Client: One lysine stands out among the mostly hydrophobic residues of this site, on an MPN domain-containing protein from Clostridia. The target sequence is MEQEKNNKDFDSMKYLKSGERVSIVQIQMKRTGKSLCGVGPLNSPAAVKDMVQPIFDMSDREVFAVLSLDAKLLPVAFEVVAVGGIDRCIVDVPNIFKHAILSNASHVLCIHNHPSGDPTPSTEDLQITKRIKLAGDLLGISLIDHIVIGADTYYSFKERGGLKFQDQESEAA

The starting minibinder is DLRGYRLAFQKDRRDPDTGEVVVFKFYIRRDDDSGIHRVVIRRGDDSLVMDMNRRETDALIRHLFRNFNVEDTPFDGEEYYR

Computed backbone of the complex, before any changes:
């Protein structure tokens, strides 16, 4: 858990003074002024983790984010769509895709962190991943991976075969 | 349940895995008090519900038009905006 970051922010909290800024990080379809540095094609879960790691290093809470990608799999936007309490995020699947649609994305890649440092998905993580996958299939905006970031590790649903919800016979209808 | 919804958009698409023609249907319900459209997207038994304002709905329509064949995704929404 990133207790030291929380304590610094809390200890320095004041009334907003001229020239001081405290970002409200609730993304409501607005640009934040922050950017991620491009690192080339996103050809592995490790490459994605390396690109987005600085965003998650700043949080002691679960943060769920969506990386929107164009048809060439190049990033076009990065949006934080939920910030959880100490023990879980609450993710609104329709909201993920509203952000993707507004960014003209053809694909999405979901990322969230576990402040505990253990990237093993919870049952809730499995369920939300399935819902996101199905919604993306309906909209034609493919979920290409869901990455859970731990301390110096990650879990990729794609690497572990966890995105196979659509290749079972339940999808034949 | 689609009571109060109108079909805004329909598209037929051949499933690349099975060869079957699958119908995508987009239903919109307009809430005049809030200006929010409830959009329901269906493909067989699967559905997605989104509450969207006008800007978001316009973006969705452009997304569908851009990413599907024009003949597959005609928008006929005049009955929905009476």
């Amino acid at each position: 858990m990133e207790q030291e970051k929380n304590n610094k922010d809390f200890d320095s909290m004041k009334y907003l003074k001229s020239g001081e800024r405290v970002s409200i990080v609730q993304i409501q379809m607005k640009r934040t002024g922050k950017s991620l540095c491009g690192v080339g094609p996103l050809n592995s879960p490790a490459a994605v983790k390396d690109m987005v790691q600085p965003i998650f290093d700043m949080s002691d809470r679960e943060v769920f984010a969506v990386l929107s990608l164009d048809a060439k799999l190049l990033p076009v936007a990065f949006e934080v769509v939920a910030v959880g309490g100490i023990d879980r995020c609450i993710v609104d699947v329709p909201n993920i895709f509203k952000h993707a649609i507004l960014s003209n994305a053809s694909h999405v890649l979901c990322i969230h962190n576990h402040p505990s440092g253990d990237p093993t998905p919870s049952t809730e993580d499995l369920q939300i991943t399935k819902r996101i996958k199905l919604a993306g299939d309906l909209l034609g905006i493919s979920l290409i991976d869901h990455i859970v970031i731990g301390a110096d590790t990650y879990y990729s649903f794609k690497e572990r075969g966890g995105l196979k919800f659509q290749d079972q016979e339940s999808e034949a209808a | 349940d689609l009571r109060g919804y109108r079909l805004a958009f329909q598209k037929d698409r051949r499933d690349p895995d099975t060869g079957e023609v699958v119908v995508f249907k987009f239903y919109i319900r307009r809430d005049d008090d809030s200006g929010i459209h409830r959009v329901v997207i269906r493909r067989g038994d699967d559905s997605l519900v989104m509450d969207m304002n006008r800007r978001e709905t316009d973006a969705l329509i452009r997304h569908l038009f851009r990413n599907f064949n024009v003949e597959d995704t005609p928008f006929d929404g005049e009955e929905y905006y009476r």

How do they meet?

Consultant: That lysine, the target's K98, forms a salt bridge with binder E56 and a hydrogen bond with the backbone of binder D51. The binder's strands cover target P94, A135, L138 and L139, while its helix lies against I101, L102 and I141. Every structure and outcome here is a computational prediction of the interface, with nothing measured.

Client: What happens with D to V at position 46 and H to W at position 63 of the binder?

Consultant: The variant ranks worse than its parent, the best design so far. Strand residue D46 only grazes target L138, while helix residue H63 hydrogen-bonds to the backbone of L139 and rests against I141. The variant has no reliable placement, and neither mutation can be blamed alone.

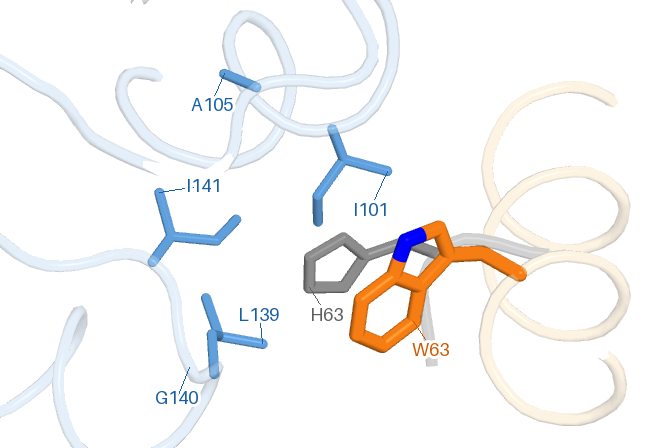
H to W at position 63, laid onto the parent's pose near target I101, L139 and I141, with the old side chain gray, the new one orange and target residues blue. The close-ups each come from a single predicted structure, whose polar contacts are dashed; the text counts only contacts that most of the models share.

Client: And A to V at position 59, in the helix?

Consultant: It ranks about the same, so the parent stays. Alanine hardly reaches target I101 and L102, whereas valine meets both. The binder also shifts, and the added contact brings no net gain.

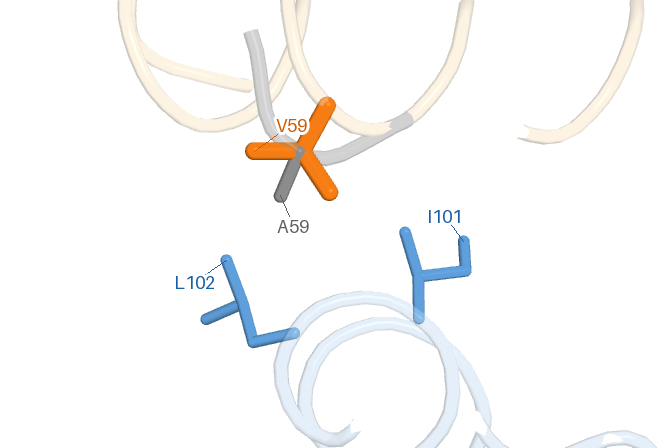
A to V at position 59, beside target I101 and L102.

Client: How about F to H at position 24, on the second strand?

Consultant: This ranks better and becomes the parent. Either ring lies against target L138, but binder D46 now meets L134 and binder M50 meets L139. The smaller, more polar ring may let the sheet settle more closely.

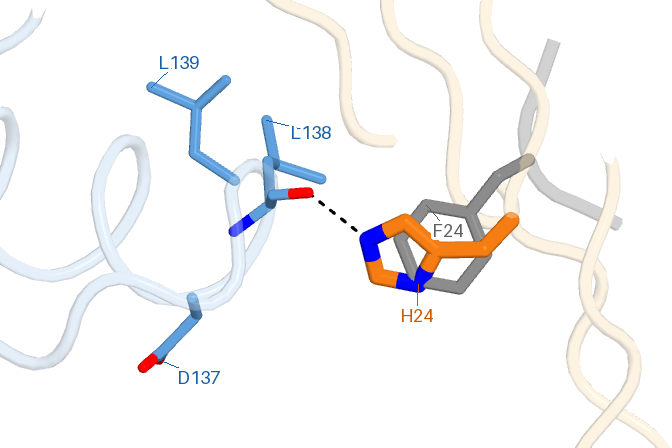
F to H at position 24, near target D137, L138 and L139.

Client: What does E to L at position 56 do?

Consultant: The ranking is essentially unchanged, and the glutamate stays. Leucine gives up the salt bridge, but still touches target K98 and L102 and adds I101. As the binder shifts, its M50 leaves target F97 and its R66 loses a hydrogen bond to N104. Hydrophobic contact may roughly offset those losses.

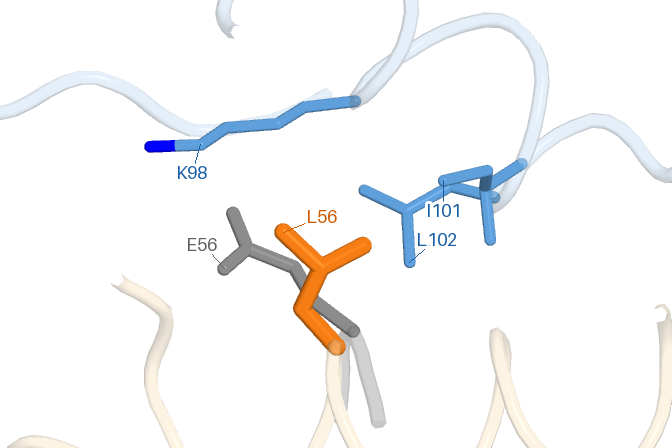
E to L at position 56, with target K98, I101 and L102.

Client: Take K to R at position 25 with R to E at position 54.

Consultant: The pair ranks better, and both carry forward. Neither strand position 25 nor helix position 54 touches the target consistently, before or after. The binder moves, and its M50 loses contact with target F97 and K98. The contacts don't explain the gain, and the credit can't be divided.

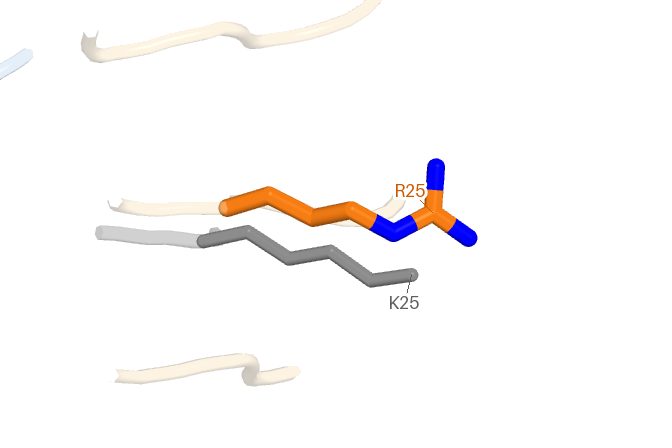
K to R at position 25, with no target residue close enough to draw.

Client: What about R to Y at position 13, on the first strand?

Consultant: It ranks better, giving a new parent. Arginine brushes target D137, whereas tyrosine makes no lasting contact. The binder's placement changes, but no new interaction accounts for the improvement.

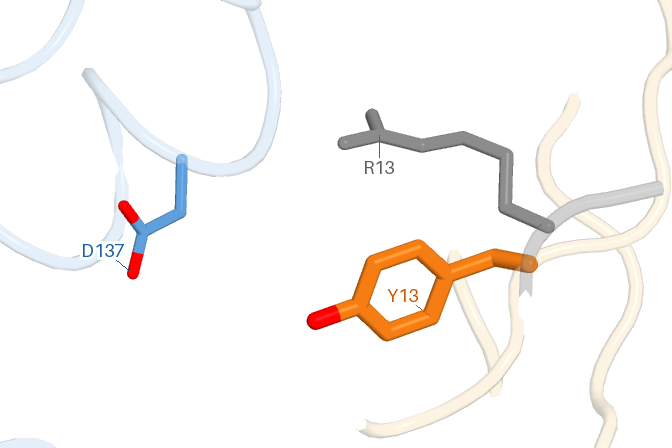
R to Y at position 13, with target D137.

Client: And D to N at position 46?

Consultant: That ranks worse. In this parent, aspartate lies against target L134 and L138; asparagine keeps only L138. The binder shifts, its R43 gaining a hydrogen bond to the backbone of D137 while its I41 leaves L139. The two side chains are similar in size, so the charge may matter.

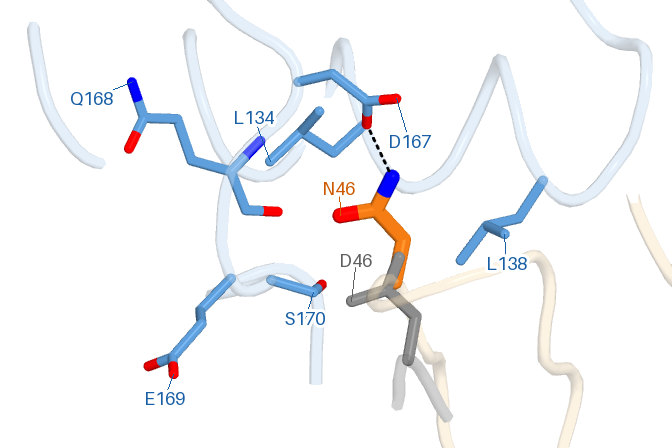
D to N at position 46, near target L134 and L138.

Client: Suppose we combine D to E at position 46 with E to Q at position 56.

Consultant: The combination ranks worse. The longer acid at 46 keeps target L134 but loses L138. Glutamine at 56 still touches K98 and L102, but without a charge it forms no salt bridge. Either change could be responsible.

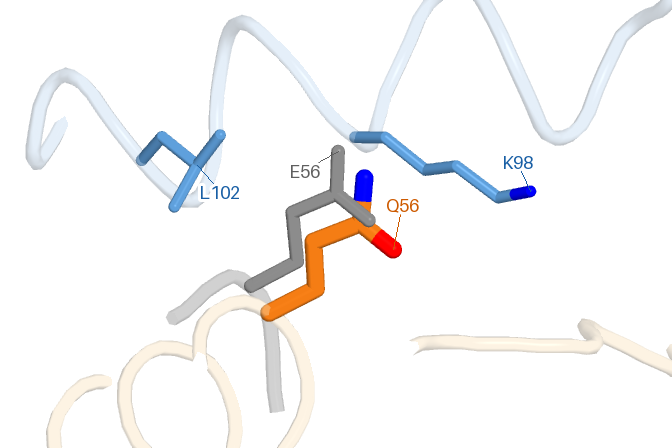
E to Q at position 56, beside target K98 and L102.

Client: How does E to D at position 56 fare?

Consultant: It ranks far worse. Aspartate keeps the charge but is one carbon shorter. It loses target K98, salt bridge included, and only skims L102 as the binder shifts. Since leucine is tolerated, covering this patch seems to matter more than charge alone.

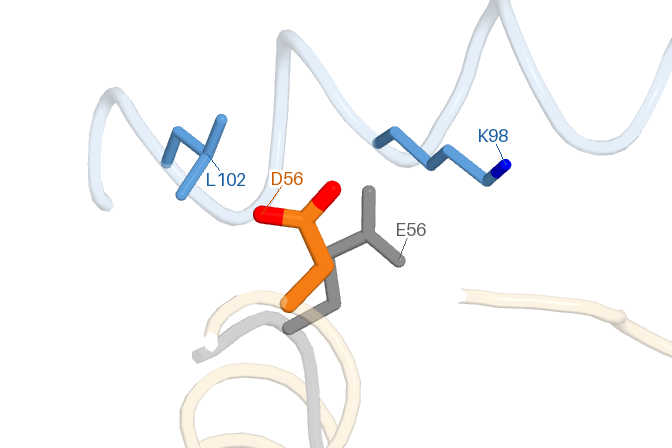
E to D at position 56, with target K98 and L102.

Client: What about L to W at position 48, on the fourth strand?

Consultant: This variant ranks far worse. Leucine nestles against target A135 and L139, while with tryptophan no dependable binding arrangement emerges. The double ring is probably too bulky for that space.

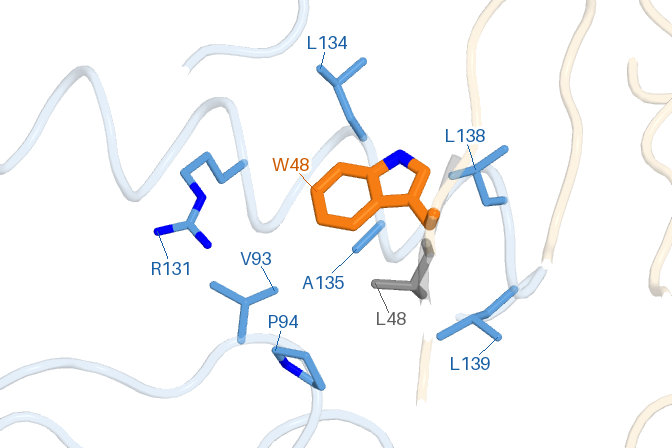
L to W at position 48, near target P94, A135 and L139.

Client: And D to W at position 46?

Consultant: Far worse is how it ranks. Tryptophan touches target L134 but loses L138, and the binder moves. Even beside two leucines, a large hydrophobic side chain apparently fits less well than the small acid.

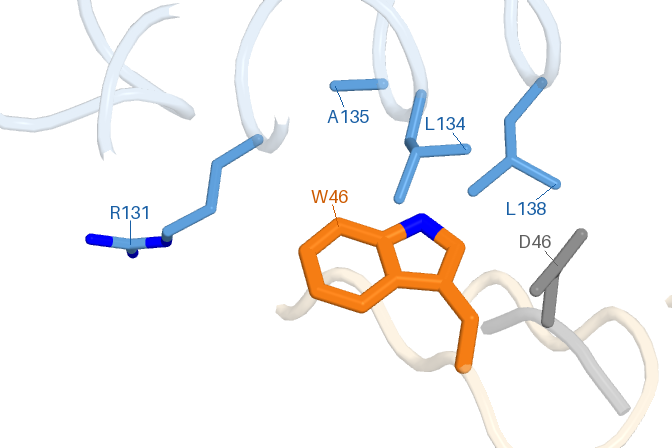
D to W at position 46, near target L134, A135 and L138.

Client: What comes of R to K at position 66, in the helix?

Consultant: It ranks level with the parent, which is retained. Arginine hydrogen-bonds to target N104, while lysine only just reaches it in a shifted complex. That bond looks dispensable.

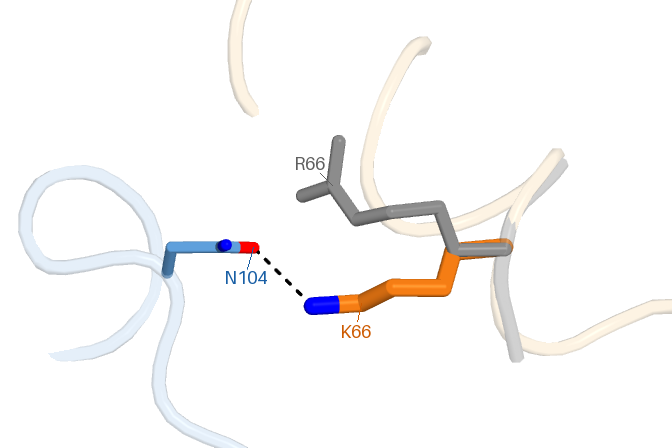
R to K at position 66, beside target N104.

Client: How about D to N at position 17, in a loop?

Consultant: The ranking holds about steady, and the mutation isn't kept. Neither side chain has a persistent target contact. The binder shifts and its A59 meets target L102, with no net benefit.

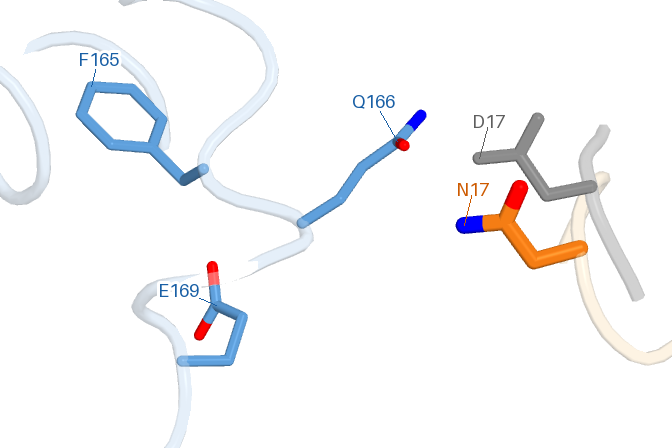
D to N at position 17, with target F165, Q166 and E169.

Client: And R to P at position 66?

Consultant: Proline ranks far worse. The hydrogen bond to target N104 disappears, but lysine loses it too at no evident cost. More likely, proline, which lacks a backbone amide hydrogen, disturbs the binder's helix.

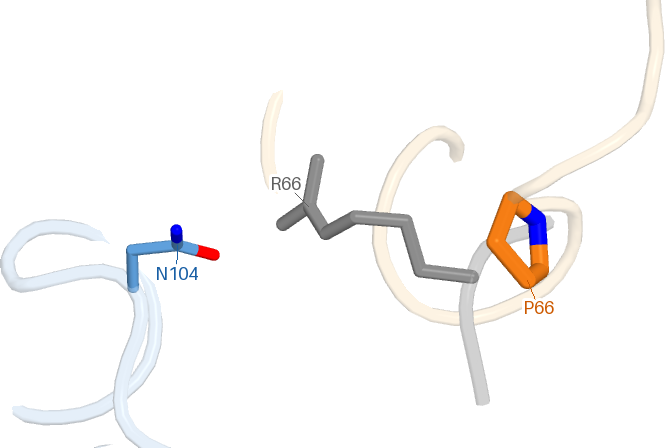
R to P at position 66, with target N104.

Client: Consider D to T at position 46 with V to A at position 49.

Consultant: Together they rank far worse. Threonine keeps target L138 and reaches A172, but loses L134. On the same strand, valine and alanine at 49 both only graze P94, and binder M50 regains K98. Position 46 again fails to span both leucines, though the smaller alanine could also weaken the strand.

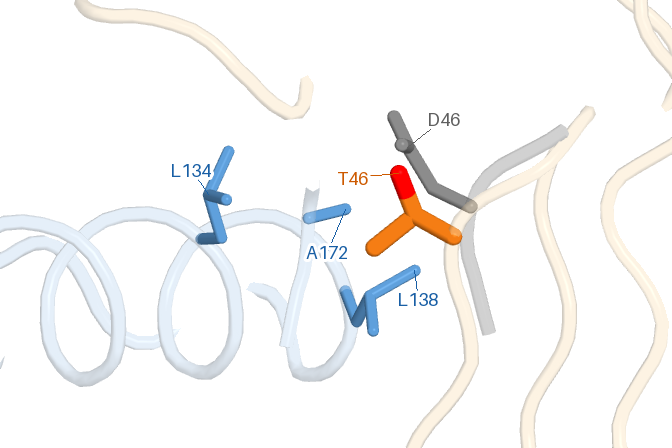
D to T at position 46, near target L134, L138 and A172.

Client: What about R to I at position 55 with E to K at position 56?

Consultant: The variant ranks far worse. In the parent, both helix residues lie against target L102, and E56 pairs with K98. The variant can't be placed with confidence. Lysine facing K98 would plausibly be repelled, but the loss of R55 may contribute too.

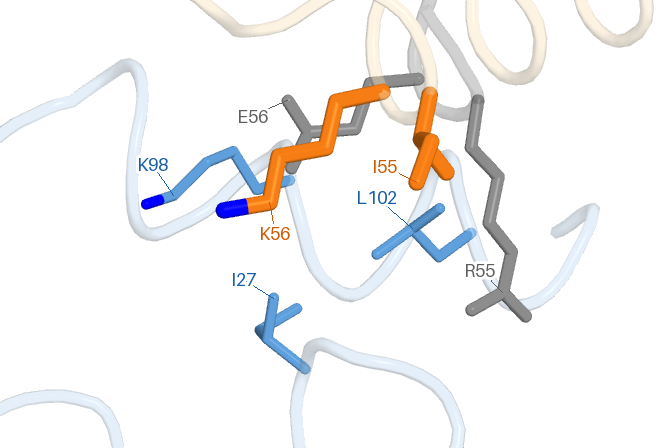
E to K at position 56 and R to I at position 55, near target K98 and L102.

Client: Which design comes out best overall?

Consultant: The one with R to Y at position 13, F to H at position 24, K to R at position 25 and R to E at position 54. Its sequence is DLRGYRLAFQKDYRDPDTGEVVVHRFYIRRDDDSGIHRVVIRRGDDSLVMDMNERETDALIRHLFRNFNVEDTPFDGEEYYR

It ranks far better than the start, and its interface is confidently predicted. In this complex, binder H24 also hydrogen-bonds to the backbone of target L138, which phenylalanine's ring cannot do.

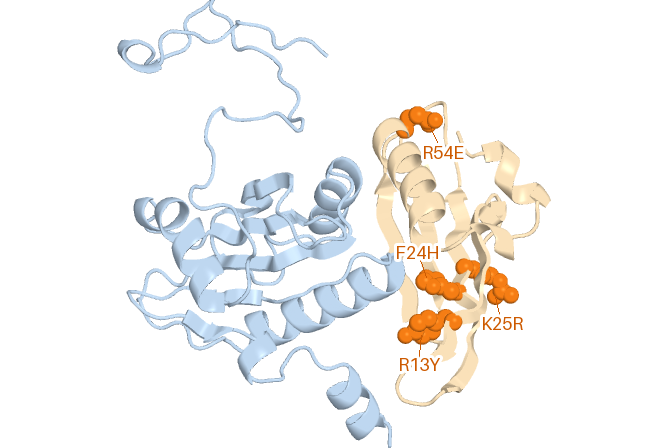
The final complex, with the target pale blue, the binder pale orange and side chains that differ from the start as orange spheres.

Client: So what does this target want from a binder?

Consultant: The predictions favor close hydrophobic cover with a few well-placed polar groups. Binder F26, I41, L48, M50 and F68 gather around target L139, and L60 covers I101. H24 and H63 bond to exposed target backbone, and the backbone of D51 bonds to K98. Most of these contacts aren't tested singly.

In the binder, the predictions favor histidine over phenylalanine at 24, leucine over tryptophan at 48, and aspartate at 46, spanning target L134 and L138. Position 56 needs a side chain that covers K98 and L102, with glutamate and leucine about equal, and 66 accepts arginine or lysine. They argue against tryptophan at 46 or 48, aspartate at 56, proline at 66 and, less certainly, a positive charge facing K98.